Editing a Minibinder Against a Candida DNA-Repair Methyltransferase

The target is methylated-DNA--protein-cysteine methyltransferase from Candida, and the binder is a 65-residue minibinder.

Target sequence: MKSLYYTIIDTSPFKTMLVLDSQGVLYYASLGSSQLHLQKTLVTDFRRVKEYQLKPLSTIKTDKTEISDTVEKFKQLVANPKEDKQIPVEIIFGTSLQKKVWQHLRRIKPGETRTYKDMADTLGTHSRVIGNCCGANRIAMIIPCHRVLGSSGQVTGYRYGTKIKEYLLNLEKL

Starting binder sequence: MREATEEQFEFFKDAFPAFFGLKASEKEYRKLWKAFVKGQLEEVAKYVKVSEDQIRWLYNVFFKQ

A model of the two together, with the target as the first chain:
Amino acid sequence: MKSLYYTIIDTSPFKTMLVLDSQGVLYYASLGSSQLHLQKTLVTDFRRVKEYQLKPLSTIKTDKTEISDTVEKFKQLVANPKEDKQIPVEIIFGTSLQKKVWQHLRRIKPGETRTYKDMADTLGTHSRVIGNCCGANRIAMIIPCHRVLGSSGQVTGYRYGTKIKEYLLNLEKL
Amino acid sequence: MREATEEQFEFFKDAFPAFFGLKASEKEYRKLWKAFVKGQLEEVAKYVKVSEDQIRWLYNVFFKQ
Repeated sequence: MKSLYYTIIDTSPFKTMLVLDSQGVLYYASLGSSQLHLQKTLVTDFRRVKEYQLKPLSTIKTDKTEISDTVEKFKQLVANPKEDKQIPVEIIFGTSLQKKVWQHLRRIKPGETRTYKDMADTLGTHSRVIGNCCGANRIAMIIPCHRVLGSSGQVTGYRYGTKIKEYLLNLEKL
Repeated sequence: MREATEEQFEFFKDAFPAFFGLKASEKEYRKLWKAFVKGQLEEVAKYVKVSEDQIRWLYNVFFKQ
């Protein structure tokens, strides 16, 4: 059974829960304004993931610069989305359809957006299916579901709340 | 005494293996759950062989508002 390590970092104006392995590979990122909410979300998302045991990052026995590098790169990604930092990622969640949608989402650059309908047309499916796949995202920023809007350009939903989605979209216009 | 539901107990049984690696019988989980709901976090931590802070971390998920 492989160990993963969780930590909450400050990514003002919100907080981020990260889950990494001992080599600094990112498995999970969730956004929120409350430490308690992030904790509750982590337990909900991982309680039935049998392949891994989750431990506080503070319990790691070895000093790992790879973990520190990934944490710093994620902070920089939130602060300056246009800076392309290579963050090593392992995607352990999702169906084949979800992974296909997420792959297309990753093509949307900061400052650019797509509609649920555009994504649905490209992938030969329905807007509701795209919305459900976005809701299943477990790696915020890396899989940029905040860049998908309703047909009129409206913010209709986000796994981490529409206030954070609006913030990220505005930040990325600069 | 804190009120607790069967849904919370099932959530507890899922969470303890995932976060603490505990493999226990239904009876053992029931004993741990009773202690956990009562806030007897030191006793739970001792049984699970983790720090009280780690148990309190999970306790807060269940019962802190």

Everything below, structures and binding effects alike, comes from computer models; no experiment has tested any of it.

Problem: In the template, meaning the best design so far, binder residue Ala18 (helix 1) lies against the target's Arg47, and its backbone hydrogen-bonds with the backbone of Leu54. Binder Val61 (helix 4) rests on target Gln39, Lys40 and Val43. True or false: Ala18 to Asp with Val61 to Ala makes the binder a weaker binder of the target.

Solution: True; it is predicted to become much weaker, and the template stays as it was. The model finds no trustworthy placement for this mutant, so there are no new contacts to read. Perhaps a charged side chain suits the close contact at position 18 poorly, but the two mutations are not separated.

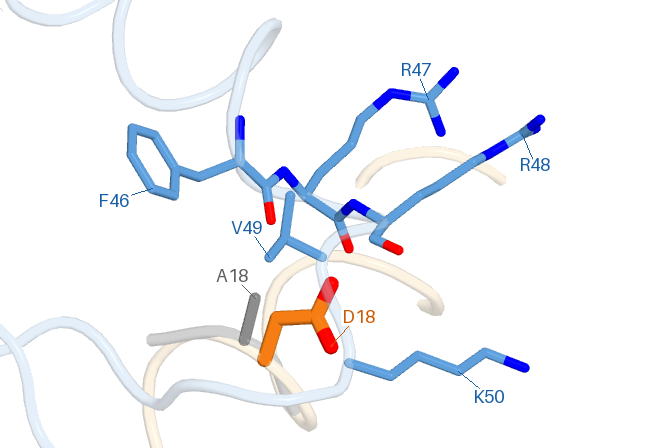
Ala18 to Asp, laid onto the earlier design's pose, with target residues Phe46 to Lys50; the old side chain is gray, the new one orange and the target's residues blue. In every panel, a dashed line is a polar contact in that particular model; the text follows the consensus of the predictions, so the two can differ.

Problem: Two helix 1 residues change. Phe9 has no steady contact with the target, while Phe11 lies against target Val43, Thr44 and Arg47. Say whether Phe9 to Tyr with Phe11 to Leu raises binding.

Solution: It doesn't; binding is predicted to drop, and the template is kept. Leu11 still meets Val43 and Arg47 but not Thr44, and Tyr9 touches nothing steadily. Nearby, the binder's Asp14 loses its salt bridge with Arg47, and Ala18 loses its contact with the same residue. The lost charge pairing may explain the drop, though the contacts don't say which mutation causes it.

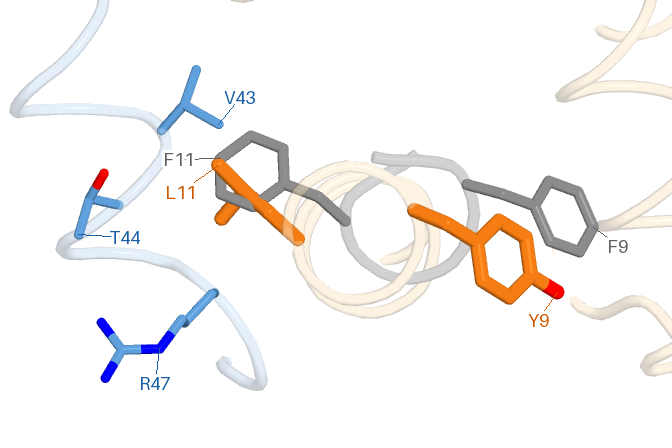
Phe11 to Leu and Phe9 to Tyr, with target residues Val43, Thr44 and Arg47.

Problem: Phe11 on helix 1 touches target Val43, Thr44 and Arg47; Val61 on helix 4 touches Gln39, Lys40 and Val43. Predict the outcome of Phe11 to Asn with Val61 to Arg on complex formation with the target.

Solution: Complex formation is predicted to be strongly disfavoured, so the template is unchanged. The modelled complex is too uncertain to give contacts. One plausible reason is that Arg61 brings a positive charge up to the target's Lys40, which is also positive.

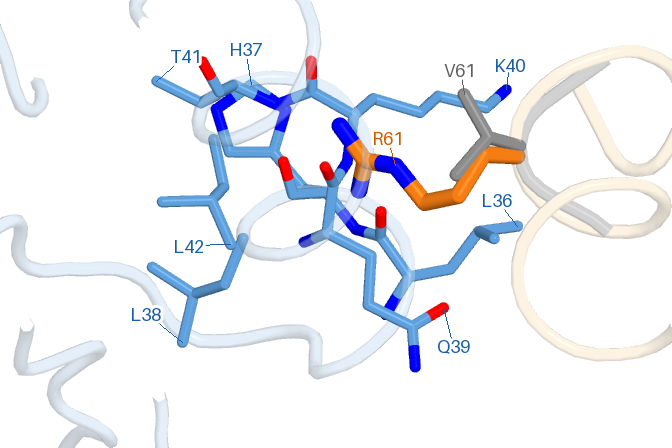
Val61 to Arg, laid onto the earlier design's pose, with target residues Leu36 to Leu42.

Problem: Ala15, on helix 1, only grazes target Val43 and Arg47. Lys64, in the loop near the end of the chain, lies on Leu36, and its backbone hydrogen-bonds to Lys40. In terms of binding, is the mutant with Ala15 to Pro and Lys64 to Glu an improvement or a regression over the template?

Solution: A regression, and a large one by prediction; the template stands. No reliable pose comes out of the model. Proline tends to disrupt a helix, so Pro15 may disturb helix 1, which carries much of the contact surface. What Glu64 does alone is unknown.

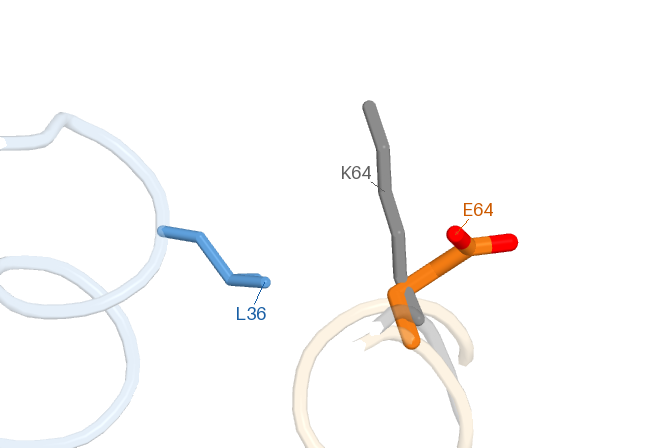
Lys64 to Glu, with target residue Leu36.

Problem: Asp14, on helix 1, touches target Arg47 and forms salt bridges with Arg47 and Arg48. Val61 rests on Gln39, Lys40 and Val43, and Lys64 on Leu36, with a backbone hydrogen bond to Lys40. Weaker or stronger: the binder with Asp14 to His, Val61 to Asn and Lys64 to Ala?

Solution: Weaker, by a wide predicted margin, and the template carries on. The model cannot settle on how this mutant sits. Losing the negative charge that faces two arginines is a likely contributor, but three mutations arrive together.

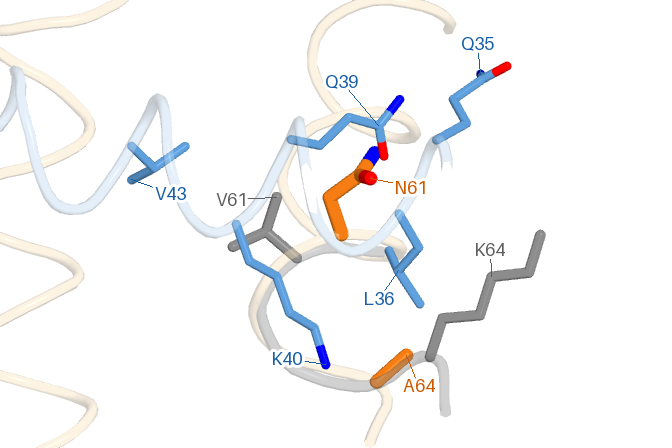
Val61 to Asn and Lys64 to Ala, laid onto the earlier design's pose, with target residues Gln35, Leu36, Gln39, Lys40 and Val43.

Problem: Asp14 again pairs with target Arg47 and Arg48. Phe19, at the far end of helix 1, touches Tyr6, Leu42, Val43, Phe46 and Leu54, and Val61 touches Gln39, Lys40 and Val43. I'm planning to introduce Asp14 to Met, Phe19 to Tyr and Val61 to Leu. What happens to binding?

Solution: Binding is predicted to decrease sharply, and the template is retained. Once more there is no dependable pose. Met14 is uncharged and cannot pair with the arginines, which may be part of the cost.

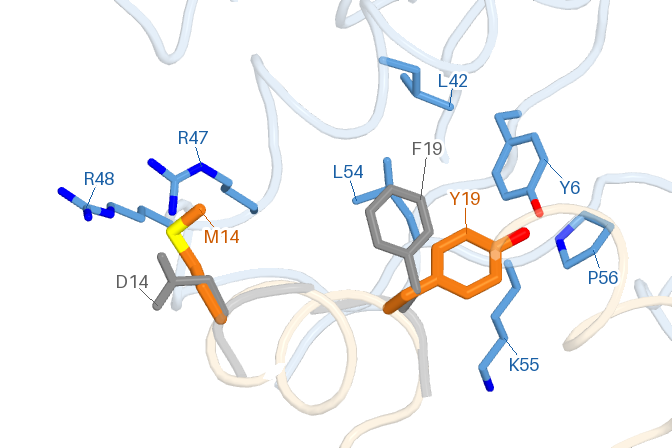
Phe19 to Tyr and Asp14 to Met, laid onto the earlier design's pose, with target residues Tyr6, Leu42, Arg47, Arg48, Leu54, Lys55 and Pro56.

Problem: Phe19 touches target Tyr6, Leu42, Val43, Phe46 and Leu54. Trp57, on helix 4, covers Tyr6, Gln39, Leu42 and Val43. True or false: Phe19 to Asn with Trp57 to Tyr makes the binder a weaker binder of the target.

Solution: True; the predicted loss is large, and the template stays. The binder now sits differently on the target: Asn19 only skims Val43 and Arg47, and Tyr57 lies on Leu54. A small polar Asn is probably a poor partner for the greasy residues Phe19 had covered.

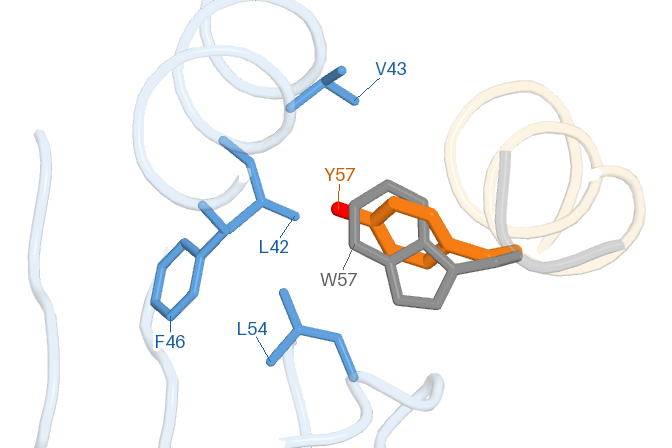
Trp57 to Tyr, with the old binder laid onto the new pose and target residues Leu42, Val43, Phe46 and Leu54.

Problem: Ala18 touches target Arg47 and shares a backbone hydrogen bond with Leu54. Gln54, on helix 4, rests on Pro56, and Val61 on Gln39, Lys40 and Val43. Say whether Ala18 to Val, Gln54 to Arg and Val61 to Ala together raise binding.

Solution: They do, by prediction, and all three are carried forward in a new template. Val18 keeps the backbone bond and Arg47 and adds Phe46. Arg54 still rests on Pro56. Ala61 touches only Lys40, now with a backbone hydrogen bond to it, and Ala15 gains contact with Arg47. The larger greasy side chain at 18 is a reasonable explanation, though no mutation is tested alone.

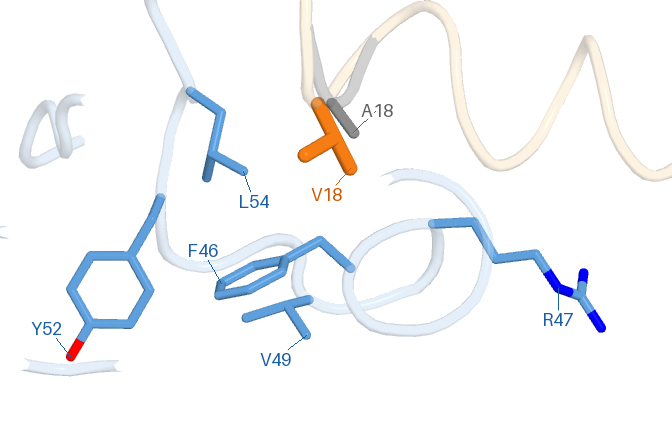
Ala18 to Val, with target residues Phe46, Arg47, Val49, Tyr52 and Leu54.

Problem: In the new template, Phe11 touches target Val43, Thr44 and Arg47. Val18 touches Phe46 and Arg47 and keeps its backbone bond with Leu54; Ala61 contacts Lys40. Predict the outcome of Phe11 to Tyr, Val18 to Thr and Ala61 to Tyr on complex formation with the target.

Solution: Complex formation is predicted to be heavily disfavoured, and the template is unchanged. The model offers no firm pose. Thr18 is close to Val in size but more polar, perhaps a poorer match for Phe46; the other two changes could matter as much.

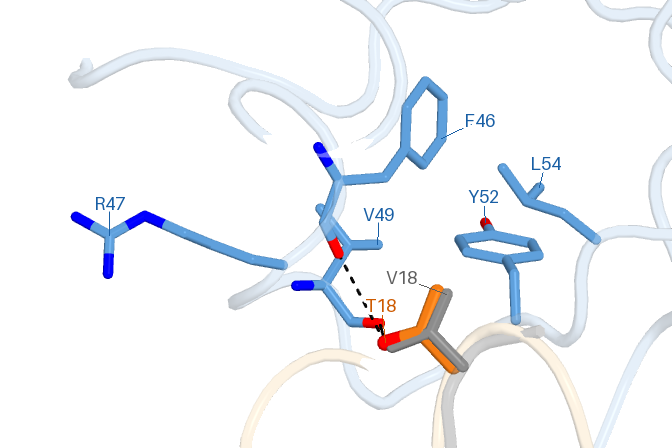
Val18 to Thr, with target residues Phe46, Arg47, Val49, Tyr52 and Leu54.

Problem: Phe19 touches target Tyr6, Leu42, Val43 and Leu54. Gly21, in the loop after helix 1, brushes Gln53, and Phe62, on helix 4, brushes Lys40. In terms of binding, is the mutant with Phe19 to Tyr, Gly21 to Lys and Phe62 to Val an improvement or a regression over the template?

Solution: A large regression, by prediction; the template stays. Yet Tyr19 keeps its four neighbours and adds a hydrogen bond to Gln39, and the Lys21 side chain hydrogen-bonds to the backbone of Val49 and Tyr52. Val62 has no steady contact. The binder shifts, and Phe11 trades Thr44 and Arg47 for Leu36 and Gln39. That displacement may outweigh the new bonds, but the contacts alone don't settle it.

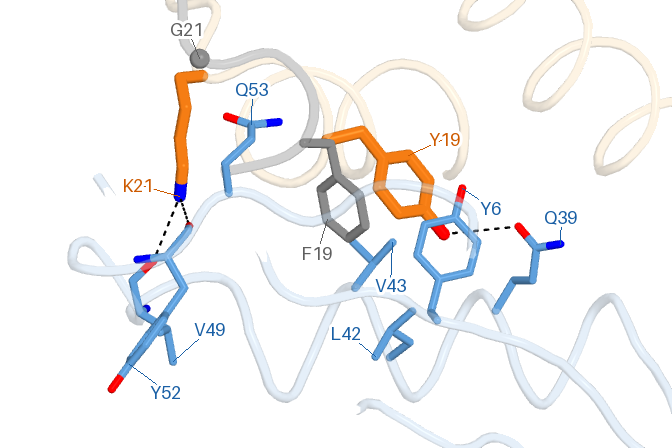
Phe19 to Tyr and Gly21 to Lys, with target residues Tyr6, Gln39, Leu42, Val43, Val49, Tyr52 and Gln53.

Problem: Val18 touches target Phe46 and Arg47, and Phe19 touches Tyr6, Leu42, Val43 and Leu54. Asn60, on helix 4, lightly meets Leu36, Gln39 and Lys40. Weaker or stronger: the binder with Val18 to Lys, Phe19 to Leu and Asn60 to Asp?

Solution: Much weaker, according to the prediction, so the template is kept. No pose can be trusted here. Lys18 would place a positive charge near the target's Arg47, a likely source of repulsion, although the three mutations cannot be told apart.

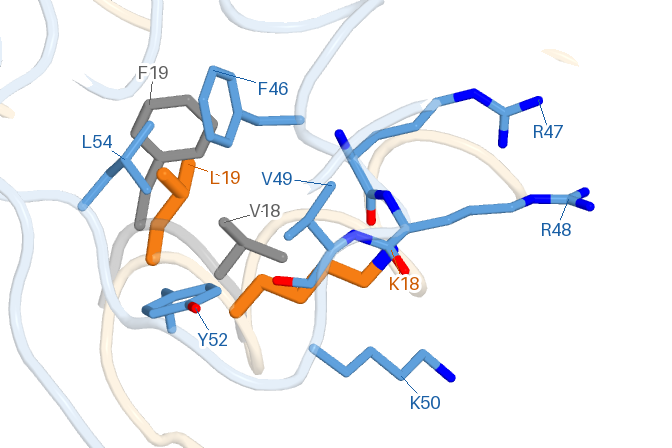
Val18 to Lys and Phe19 to Leu, laid onto the earlier design's pose, with target residues Phe46 to Lys50, Tyr52 and Leu54.

Problem: Phe19 touches target Tyr6, Leu42, Val43 and Leu54. On helix 4, Arg54 rests on Pro56 and Leu58 on Val43. I'm planning to introduce Phe19 to Ala, Arg54 to Asn and Leu58 to Phe. What happens to binding?

Solution: Binding is predicted to decrease greatly, and the template holds. The mutant has no well-defined pose. Ala19 is far smaller than Phe and probably leaves the greasy residues around it poorly covered.

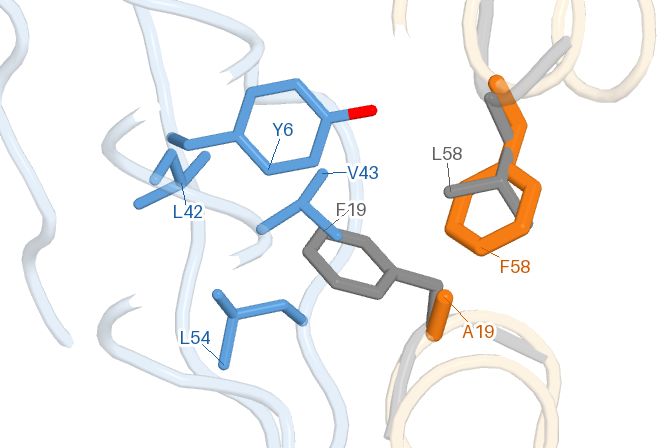
Phe19 to Ala and Leu58 to Phe, laid onto the earlier design's pose, with target residues Tyr6, Leu42, Val43 and Leu54.

Problem: Phe11 touches target Val43, Thr44 and Arg47, Arg54 rests on Pro56, and Asn60 lightly meets Leu36, Gln39 and Lys40. True or false: Phe11 to Leu, Arg54 to His and Asn60 to Leu make the binder a weaker binder of the target.

Solution: True; it is predicted to be far weaker, and the template remains. Leu11 keeps Val43 and Arg47, His54 stays on Pro56 and gains a hydrogen bond to Tyr6, and Leu60 grazes only Leu36. Ala15 loses Arg47, and Ala61 swaps its hydrogen bond to Lys40 for contact with Gln39. These modest changes don't clearly explain so large a drop.

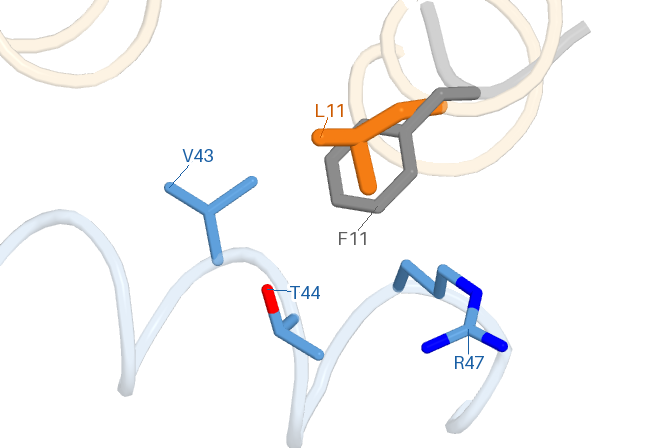
Phe11 to Leu, with target residues Val43, Thr44 and Arg47.

Problem: Ala15 lies against target Arg47, Val18 against Phe46 and Arg47, and Arg54 against Pro56. Say whether Ala15 to Trp, Val18 to Phe and Arg54 to Glu raise binding.

Solution: They don't; binding is predicted to fall steeply, and the template is unchanged. The model gives no usable pose. Trp15 is very bulky for a place where a small Ala already meets the target, so crowding is a fair guess.

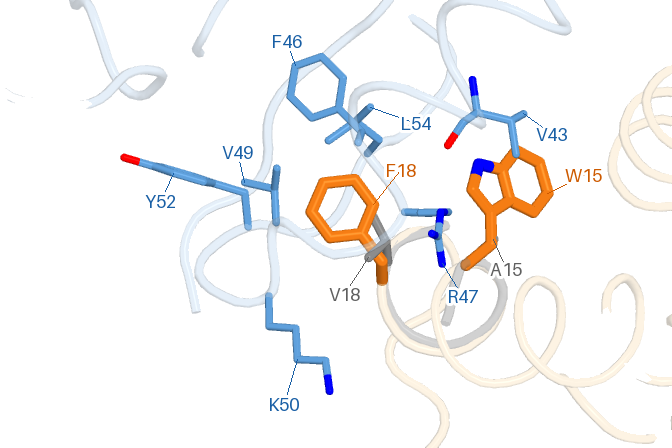
Val18 to Phe and Ala15 to Trp, laid onto the earlier design's pose, with target residues Val43, Phe46, Arg47, Val49, Lys50, Tyr52 and Leu54.

Problem: Phe19 touches target Tyr6, Leu42, Val43 and Leu54, and Ala61 contacts Lys40 through both packing and a backbone hydrogen bond. Predict the outcome of Phe19 to Met with Ala61 to Val on complex formation with the target.

Solution: Complex formation is predicted to be strongly disfavoured; the template stays. Again, no placement is reliable. Val61 was present in the starting design, so Met19, greasy but not aromatic, is the likelier culprit, though this is not isolated.

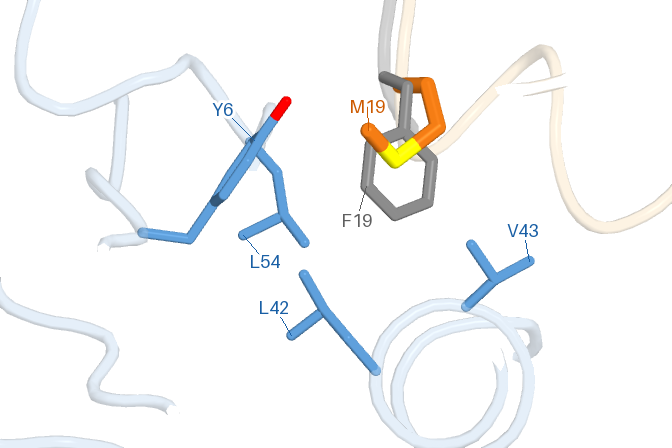
Phe19 to Met, with target residues Tyr6, Leu42, Val43 and Leu54.

Problem: Phe11 touches target Val43, Thr44 and Arg47, while Pro17, also on helix 1, has no steady contact. In terms of binding, is the mutant with Phe11 to Leu and Pro17 to Val an improvement or a regression over the template?

Solution: An improvement, by prediction, and both mutations go into the new template. Leu11 keeps Val43 and Arg47, and Val17 now touches Lys50. Asp14 gains a salt bridge with Lys50, and the Phe19 backbone hydrogen-bonds to Gln53. Some contacts go: Asp14 with Arg48, Ala15 with Arg47, Trp57 with Val43. Leu11 was also in two weaker mutants, so Val17 may be what helps, but the pair is untested apart.

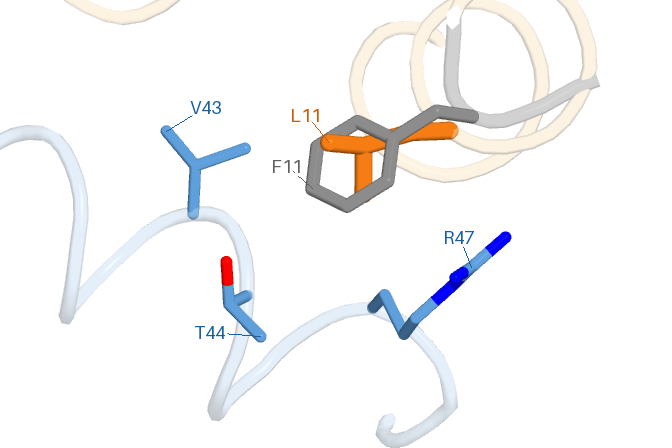
Phe11 to Leu, with target residues Val43, Thr44 and Arg47.

Problem: Glu7 (helix 1), Leu22 (loop) and Lys38 (helix 2) all lack steady contact with the target. Weaker or stronger: the binder with Glu7 to Asp, Leu22 to Phe and Lys38 to Ser?

Solution: Neither; predicted binding is about the same, and the template is not replaced. Asp7 just reaches Arg47, Phe22 and Ser38 touch nothing steadily, and Trp57 regains Val43. Mutations away from the interface probably have little to act on.

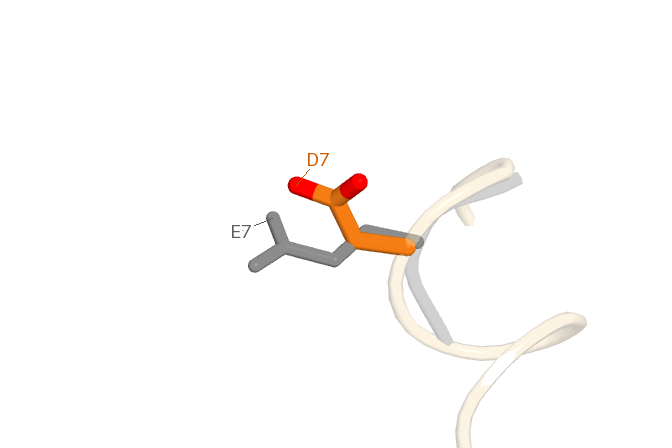
Glu7 to Asp, with no target residue close enough to be drawn.

Problem: Glu10, on helix 1, skims target Arg47. Asp14 forms salt bridges with Arg47 and Lys50. Trp57 covers Tyr6, Gln39 and Leu42, and its backbone hydrogen-bonds to Gln39. I'm planning to introduce Glu10 to Gln, Asp14 to Glu and Trp57 to Ile. What happens to binding?

Solution: Binding is predicted to decrease by a large amount, and the template stays. The pose is not credible enough to read. Ile57 lacks Trp's broad aromatic surface, a probable loss; Glu14 at least keeps the negative charge.

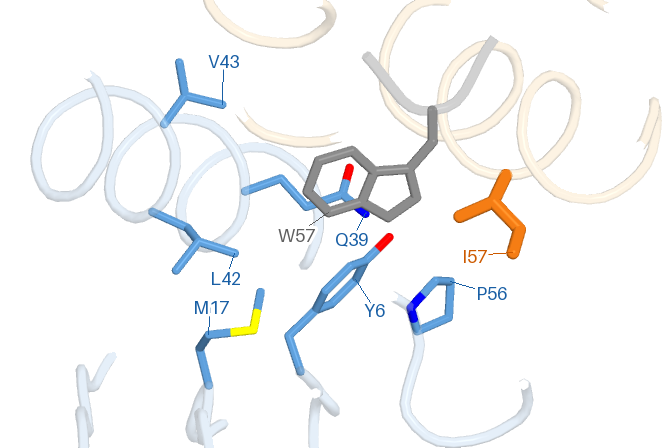
Trp57 to Ile, with target residues Tyr6, Met17, Gln39, Leu42, Val43 and Pro56.

Problem: Ala15 and Leu58 each lightly meet target Val43, and Gly21 brushes Gln53. True or false: Ala15 to Val, Gly21 to Asn and Leu58 to Gln make the binder a weaker binder of the target.

Solution: True; a large loss is predicted, and the template is kept. The model again leaves the pose unresolved. Polar Gln58 is probably a poorer neighbour for greasy Val43 than Leu, but any of the three could be responsible.

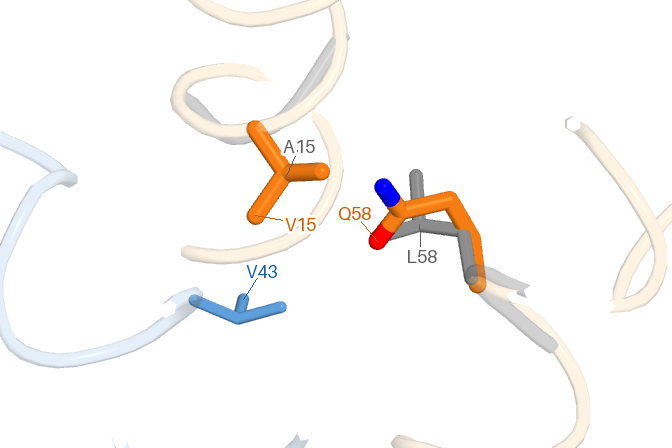
Leu58 to Gln and Ala15 to Val, laid onto the earlier design's pose, with target residue Val43.

The overall best is therefore the last template, predicted to bind far more strongly than the starting design. It carries Phe11 to Leu, Pro17 to Val, Ala18 to Val, Gln54 to Arg and Val61 to Ala.

Final binder sequence: MREATEEQFELFKDAFVVFFGLKASEKEYRKLWKAFVKGQLEEVAKYVKVSEDRIRWLYNAFFKQ

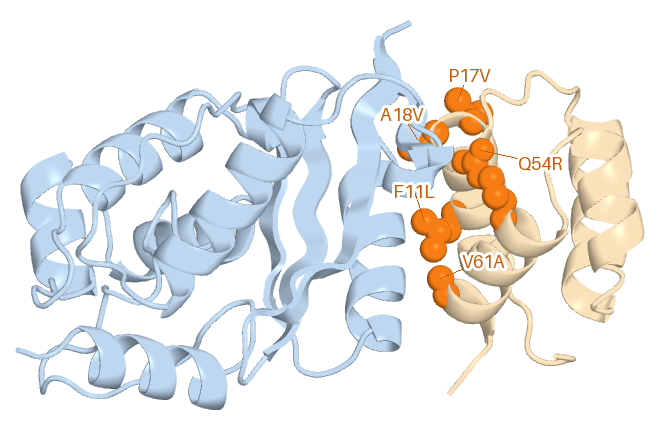
The whole final complex, with the target pale blue, the binder pale orange and the side chains that differ from the start shown as orange spheres.

What does this target want from a binder? The predictions favor a greasy centre with charge at its edge. Phe19 and Trp57 cover target residues Tyr6 and Leu42, and every mutant that replaced either one was predicted to be much weaker, even when Tyr took the place of Phe. Keep large aromatic side chains at both, remembering that other mutations always came along.

Position 18 favors a mid-sized greasy residue: Val appears in the best design, while Asp, Thr, Lys and Phe appear only in weaker mutants. Position 14 favors Asp, facing target Arg47 and Lys50; His, Met and even Glu came with large losses. Position 11 accepts Leu in the right company, and Val at 17 adds a touch on Lys50.

On helix 4, Arg54 suits the strand around Leu54 and Pro56, with its side chain hydrogen-bonding to the Leu54 backbone in the final model. Ala61 is small enough to sit by Gln39 and Lys40, whereas Arg, Asn, Leu and Tyr there accompanied losses. Lys64 is best left to contact Leu36 and Lys40.

Avoid proline or bulk at position 15, added positive charge beside Arg47 or Lys40, and polar replacements in the greasy centre. Most of these lessons rest on combined mutations, so they are leanings to test one at a time.